User: The target is the ribonuclease P protein component from Actinomycetota: MRKEARITSGKDYKDVYLNGKSAANKYLVVYFLKKRERGLRLGISISRKVGSAVIRNRIKRLLREAFRHNEAEIKQGYDIVFIVRQPIKGKSFHEVEKAFIDILLRVGLIEKRDETTSDSID

The starting nanobody, numbered sequentially along its chain, is: EVKLVESGGGLVQPGGSLRLSCAASGFISSKSIVGWYRQTPGKQRDLVADIGTLGFTYYGDSVKGRFTISRDNTKNTVYLQMNSLKPEDTAVYYCAALDPIGGMREYWGQGTQVTVSS

Computed backbone of the complex, before any changes:
């Protein structure tokens, strides 16, 4: 079930774009589409304008790692596509993971883990 | 084919308000995210606010509570209402649309200057 969680076809990417909901922050745009099946699939789209193949592949690795770190917290039954924005170039894993969590919190695909009462420090 | 035109910039006193408009000419997919960015000299463009396909909005921390983004689909226009303006809001403001259906096309306006002077 958790072996390969990647969107693999252009048709599936297009379906998410056409029928999904969307939001953005400084580093990422997210499109997400509720699916009938349980499960969770990740797509990553990075324009050549962001950087070289080496730079783009690093960003993909960081986003996949952020996904693996947080997968248990993400609401099931979605196809999720991230579009990477140029300001992410050169950012650390911590910064990328923060952006990843931030946008998923805003769209309700991750809910705050802290008991909602004992956490309002920010 | 797609053209974004910003308007509404200008000079305003601290505490004042401005309303920016971004009008799109030509066809933009209804699935596009449209937003406002700003740039000060020597810095990269920062996302100020954007609005998604189902009305999801995002605001940068420095403008949250003071700025409001809205979309008028009948006029194909996105607005940024800027209240309680501060000198640090001085920047060139750009409208941008991200169209995922058109092969992840980015469309940018020419920018409009906003100056908040004491």
């Amino acid at each position: 079930m958790r072996k390969e969680a990647r969107i693999t076809s252009g048709k599936d990417y297009k379906d998410v774009y056409l029928n999904g909901k969307s939001a953005a922050n400084k580093y990422l745009v997210v499109y997400f589409l509720k699916k009938r099946e349980r499960g969770l699939r990740l797509g990553i789209s990075i324009s050549r304008k962001v950087g070289s193949a080496v730079i783009r592949n690093r960003i993909k690795r960081l986003l996949r790692e952020a996904f693996r770190h947080n997968e248990a917290e993400i609401k099931q039954g979605y196809d999720i596509v991230f579009i990477v924005r140029q300001p992410i170039k050169g950012k650390s894993f911590h910064e990328v993971e923060k952006a990843f969590i931030d946008i998923l919190l805003r769209v309700g695909l991750i809910e705050k883990r802290d008991e909602t009462t004992s956490d309002s420090i920010d | 084919e797609v053209k974004l035109v910003e308007s509404g910039g200008g000079l305003v006193q601290p505490g004042g308000s401005l309303r920016l408009s971004c009008a799109a000419s030509g066809f933009i997919s209804s699935k596009s995210i449209v937003g406002w960015y700003r740039q000060t000299p020597g810095k990269q463009r920062d996302l100020v606010a954007d609005i998604g396909t189902l009305g999801f909005t995002y605001y940068g921390d420095s403008v949250k509570g003071r700025f409001t983004i809205s979309r008028d689909n009948t006029k194909n226009t996105v607005y940024l209402q800027m209240n309680s303006l501060k000198p640090e809001d001085t920047a060139v403001y750009y409208c941008a649309a991200l169209d995922p259906i058109g092969g992840m096309r980015e469309y940018w306006g020419q920018g409009t200057q906003v100056t908040v002077s004491s």

Advisor: All structures and binding effects discussed here are predicted by computation, not measured in a laboratory.

User: What does Y58->N/P100->I do to the binder?

Advisor: Y58, in the binder's CDR2, rests against target R106, and P100, in CDR3, against target Y17 and Y31. Computed binding goes down. The variant has no reliably modelled position on the target, and neither replacement can be blamed individually.

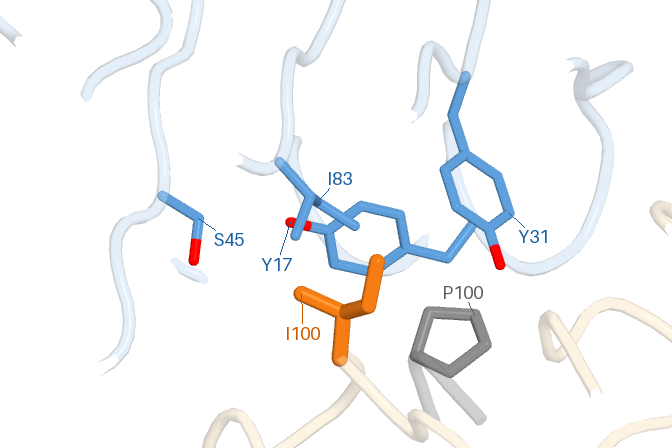
P100->I is shown near target Y17 and Y31, with the old side chain gray, the new one orange and target residues blue. Only one of the repeated predictions is pictured each time, with dashes for its possible hydrogen bonds; the description keeps to bonds found in a majority of the models.

User: What about D50->W/P100->F?

Advisor: D50, in CDR2, forms a salt bridge with target R85, while P100 meets the two target tyrosines. This pair ranks worse than the starting design, which remains the reference. Its placement is uncertain. Losing the charge pair or adding bulky rings could each be responsible.

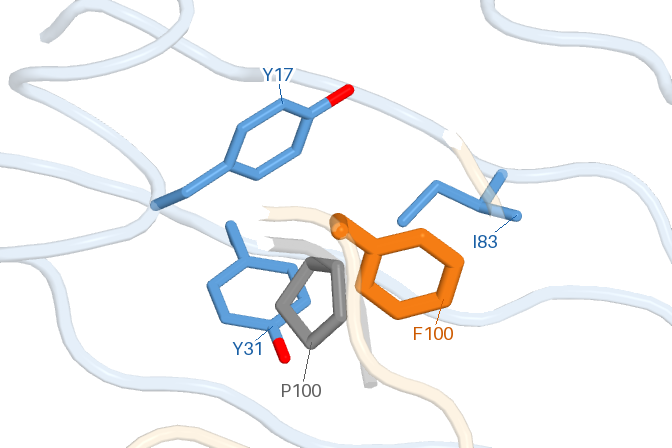
P100->F is shown with target Y17, Y31 and I83.

User: How does I101->L fare?

Advisor: I101, in CDR3, touches target L18. The replacement is predicted to be neutral. Leucine reaches both Y17 and L18 on the target, and binder T53 gains hydrogen bonds to target S22, without a net benefit. Either aliphatic shape seems to serve here.

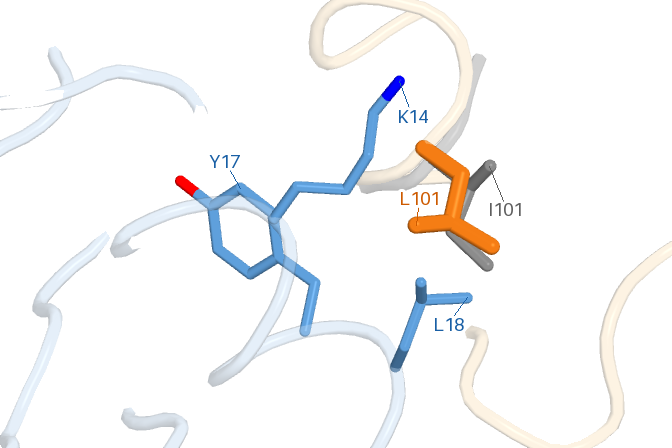
I101->L appears beside target K14, Y17 and L18.

User: And F56->N/L98->D?

Advisor: F56, in CDR2, lies against target K21, A23, F32 and V107, and L98, in CDR3, against target V29 and I83. The calculation disfavors this variant. No dependable bound arrangement emerges. Putting polar groups on two largely nonpolar patches is the likely cost, though their shares cannot be separated.

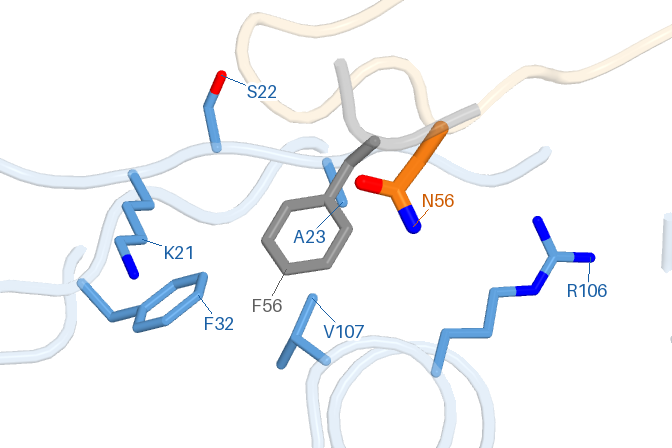
F56->N is shown among target K21, A23, F32 and V107.

User: What happens with I33->L?

Advisor: I33, in CDR1, contacts target S22, A23 and V29. Computed binding stays about level. Leucine keeps only the V29 contact, while binder T53 adds a hydrogen bond to the backbone of target S22, so the changes may offset each other.

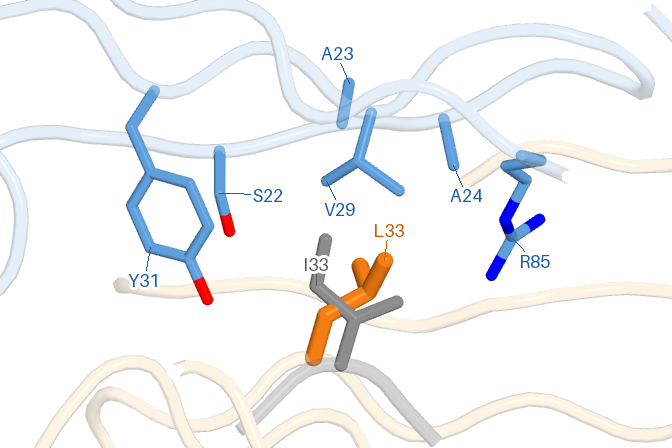
I33->L is drawn with target S22, A23 and V29.

User: What is the effect of Y58->E?

Advisor: This removes the ring that leans on target R106, and it is predicted to weaken binding. Glutamate might look like a natural partner for arginine, but the complex is too uncertain to show any pairing. A negative charge may be a poor substitute for tyrosine's broad contact surface.

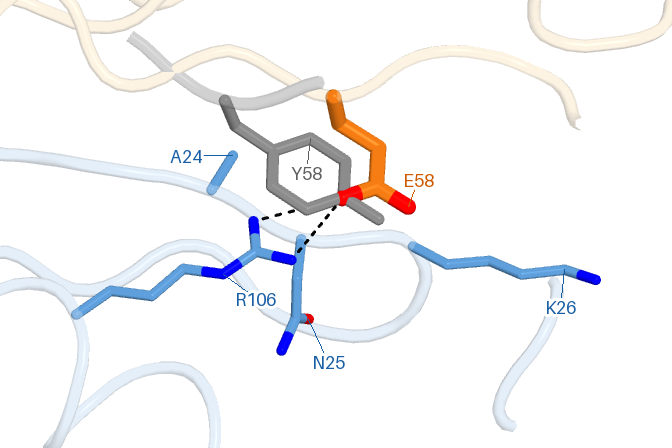
Y58->E is shown near target A24, N25, K26 and R106.

User: How about K31->N/P100->V?

Advisor: K31, in CDR1, touches target L18 and hydrogen-bonds to its backbone, while its own backbone bonds to target Y31. P100 sits against target Y17 and Y31. The variant ranks about even with the reference. N31 bonds to the backbone of target Y17 instead and keeps the Y31 bond. V100 retains both tyrosines and adds target I83. Compact, nonpolar valine plausibly stands in for proline, although the replacements could be compensating for each other.

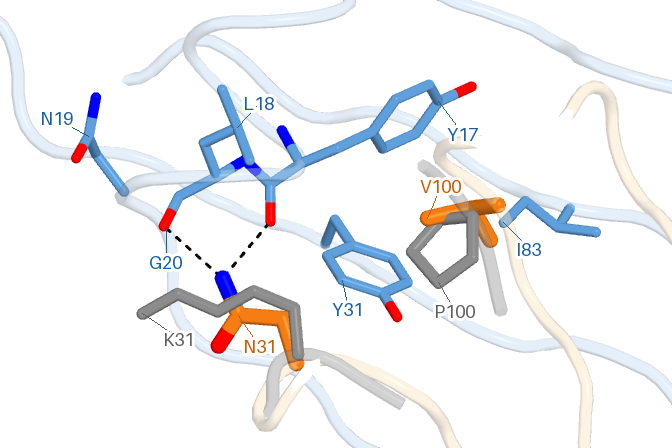
K31->N/P100->V appears with target Y17, L18, Y31 and I83.

User: What does Y58->R do?

Advisor: The tyrosine beside target R106 now becomes positively charged. The predicted effect is neutral. Arginine lies along target A24, N25 and R106 and hydrogen-bonds to the backbones of A24 and N25. Repulsion from target R85 and R106 may cancel those gains, and binder K31 also loses its bond to target L18. The starting design is still the reference.

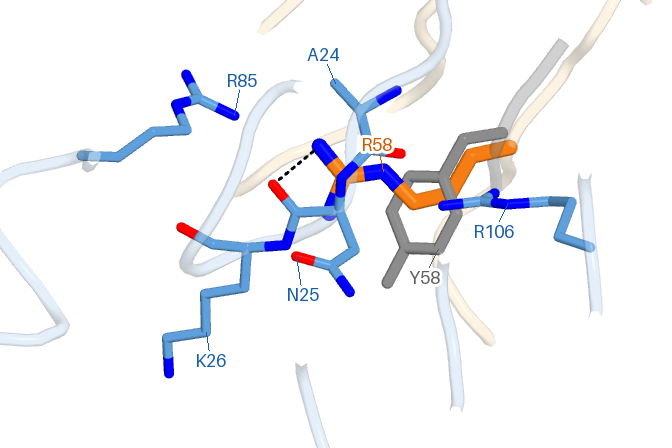
Y58->R is shown with target A24, N25, R85 and R106.

User: And K31->I?

Advisor: This replaces the lysine that touches target L18 and bonds to its backbone. Computed binding goes up, and the variant becomes the reference. Isoleucine nestles against target Y17 and L18, preserving the backbone bond to target Y31, while binder T53 gains hydrogen bonds and contact with target S22. A branched hydrophobic side chain probably suits this patch well enough to outweigh the lost lysine bond.

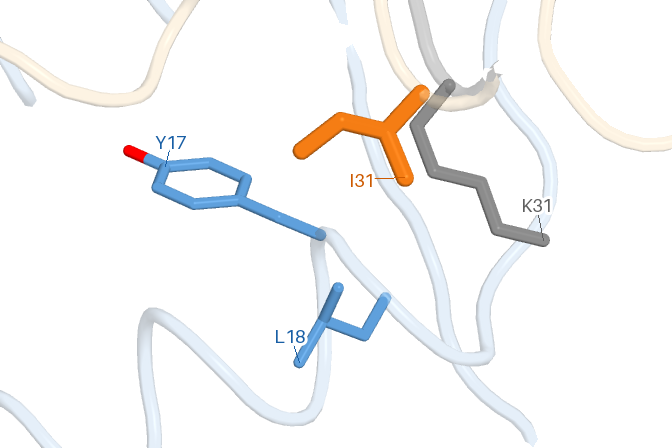
K31->I is drawn beside target Y17 and L18.

User: What comes of V34->M?

Advisor: V34, in CDR1, makes no consistent contact with the target. The replacement is predicted to be beneficial and is carried forward with I31. Methionine makes no lasting contact either, so the interface does not explain the gain. An effect on the nanobody's internal packing is possible.

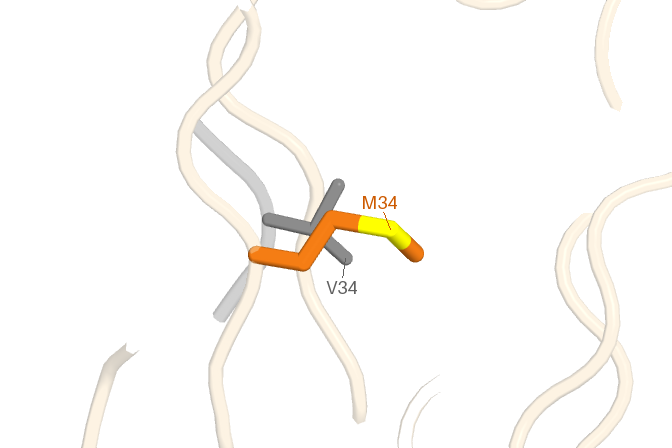
V34->M is shown with no target residue close enough to draw.

User: How does S29->F/L54->G compare?

Advisor: S29, in CDR1, has no regular target partner, and L54, in CDR2, rests on target K21. The variant ranks better, so both replacements join the reference. F29 also lacks a regular partner, and G54 only grazes K21. Elsewhere, binder D50 gains contact with target A24. Two interactions seen in the starting design also return: binder I33 with target V29, and the salt bridge from D50 to target R85. Glycine may let CDR2 settle differently, but neither replacement is examined alone.

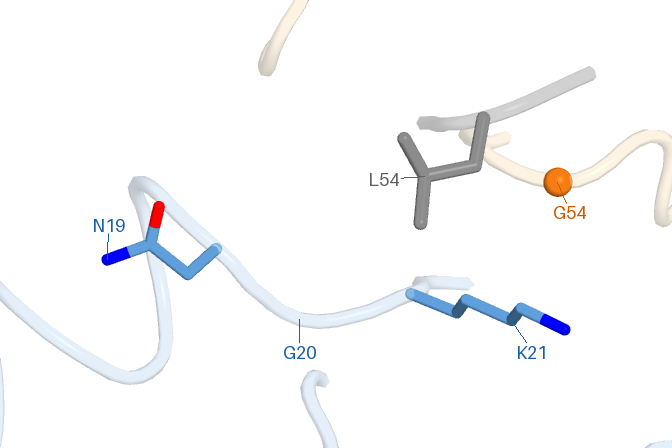
L54->G appears near target N19, G20 and K21.

User: What about I31->T/S32->W?

Advisor: In this reference, I31 touches target L18 and bonds through its backbone to target Y31, which its CDR1 neighbor S32 just brushes. The pair is predicted to be deleterious. The new residues make essentially the same contacts, leaving the loss unexplained. Threonine's smaller nonpolar surface or tryptophan's bulk might contribute.

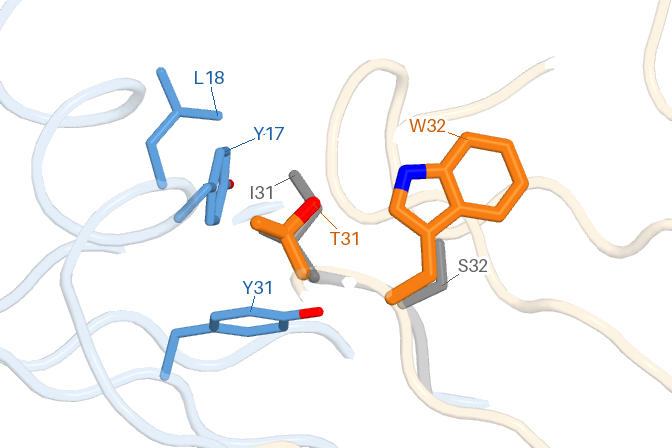
I31->T/S32->W is shown with target Y17, L18 and Y31.

User: And S32->L by itself?

Advisor: S32 has only that glancing contact with target Y31. Computed binding is essentially unchanged, and the reference keeps serine. Leucine engages Y31 no further, while contacts between binder D50 and target A24, and binder M104 and target S45, disappear. Extra bulk seems to offer nothing here.

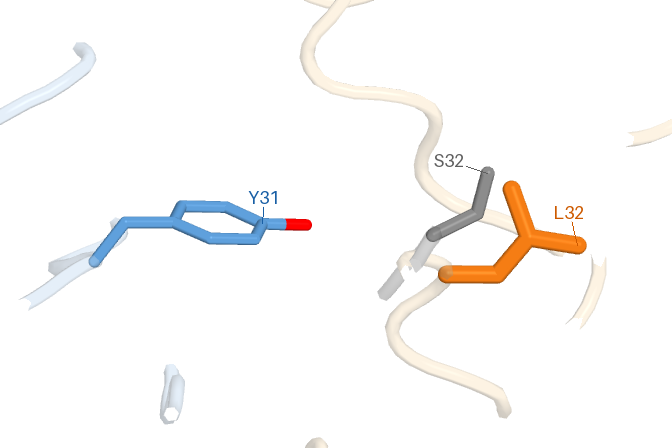
S32->L is drawn next to target Y31.

User: What does P100->F do alone?

Advisor: The CDR3 proline still lies against target Y17 and Y31. Computed binding goes down sharply. Phenylalanine touches target V29, Y31 and I83 but leaves Y17. Binder D50, L98 and M104 also lose contact with target A24, I83 and S45, respectively. The large ring probably fits poorly and displaces its neighbors.

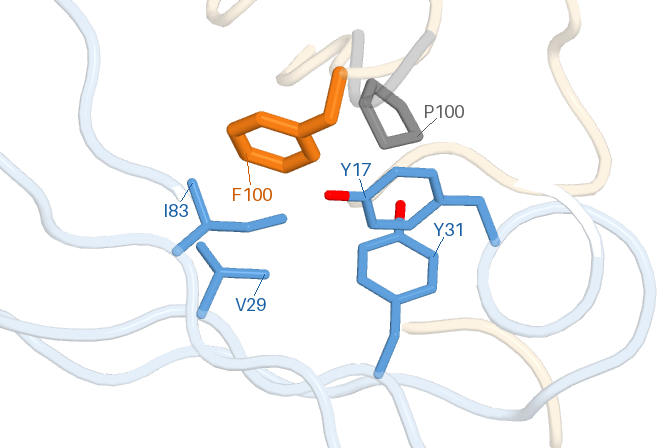
P100->F is shown among target Y17, V29, Y31 and I83.

User: How does M104->I fare?

Advisor: M104, in CDR3, contacts target S45, I46 and I83 in this reference. The calculation favors the replacement, which is carried forward. Isoleucine keeps those partners and adds target S47. Its branched, less flexible side chain may fit this surface more snugly.

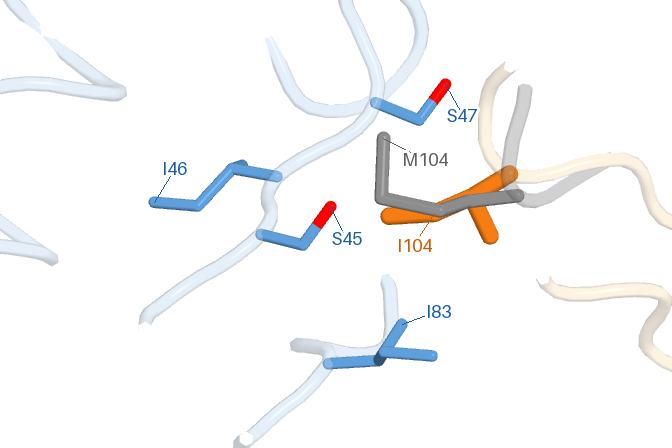
M104->I appears with target S45, I46, S47 and I83.

User: What about F56->N alone?

Advisor: F56 still spans target K21, A23, F32 and V107. The replacement is predicted to weaken binding greatly. Asparagine trades those contacts for a hydrogen bond to the backbone of target S22, and binder I104 loses touch with target I46. That bond apparently cannot make up for the ring's broad nonpolar coverage.

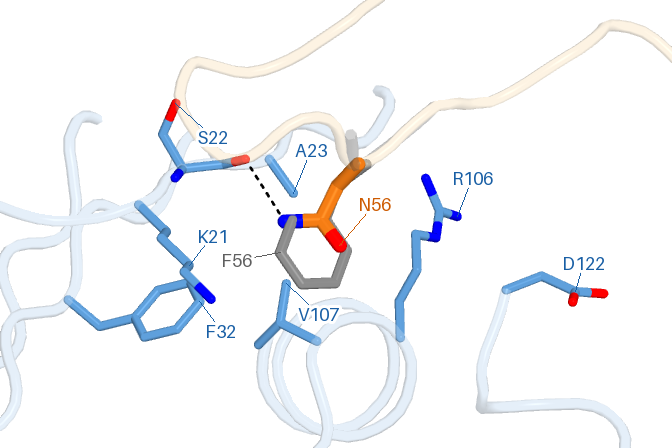
F56->N is drawn with target K21, S22, A23, F32 and V107.

User: And P100->S?

Advisor: This puts a small polar residue where proline meets target Y17 and Y31. The variant ranks far worse. Serine touches both tyrosines and even hydrogen-bonds to Y31, while binder Y58 loses contact with target N25. The local contacts hardly explain so large a drop. Taken with the valine and phenylalanine variants, it suggests that this site needs a side chain both compact and nonpolar.

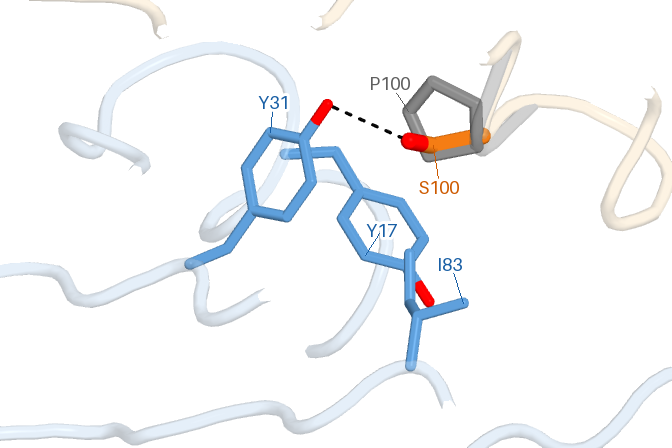
P100->S is shown beside target Y17, Y31 and I83.

User: Which design ranks best overall?

Advisor: The one carrying S29->F/K31->I/V34->M/L54->G/M104->I ranks far better than the start and has a confidently predicted interface. Its sequence is: EVKLVESGGGLVQPGGSLRLSCAASGFIFSISIMGWYRQTPGKQRDLVADIGTGGFTYYGDSVKGRFTISRDNTKNTVYLQMNSLKPEDTAVYYCAALDPIGGIREYWGQGTQVTVSS

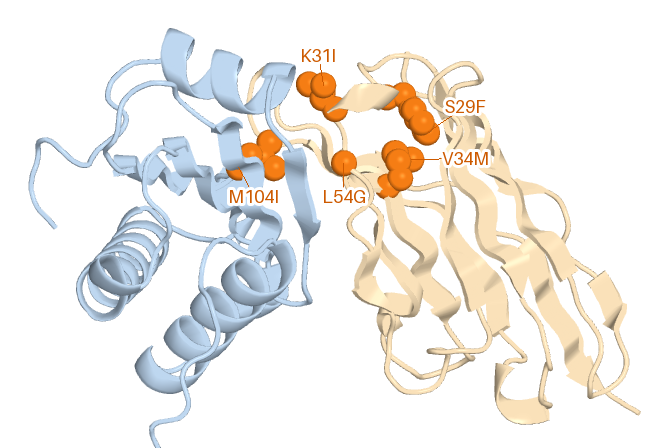
The whole final complex shows the target in pale blue and the binder in pale orange, with side chains that differ from the start as orange spheres.

User: What does this target want from a binder?

Advisor: The predictions favor well-fitted nonpolar side chains in all three binder loops. The clearest preferences are aromatic F56 across target K21, A23, F32 and V107, and compact P100 against target Y17 and Y31. Isoleucine is favored at binder position 31, beside target L18, and at 104, against target S45, I46, S47 and I83. Positions 33 and 101 accept isoleucine or leucine, and 58 accepts tyrosine or arginine.

Polar contacts complete the modelled interface: binder D50 and framework Y37 engage target R85, and binder T53 hydrogen-bonds to target G20 and S22, although no variant isolates their contributions. The calculation also favors M34 and the F29/G54 pair in the binder, despite little direct contact.

The predictions argue against asparagine at binder position 56, glutamate at 58, and either a large ring or a small polar residue at 100. In particular, they disfavor trading the nonpolar fit at 56 or 100 for a new hydrogen bond.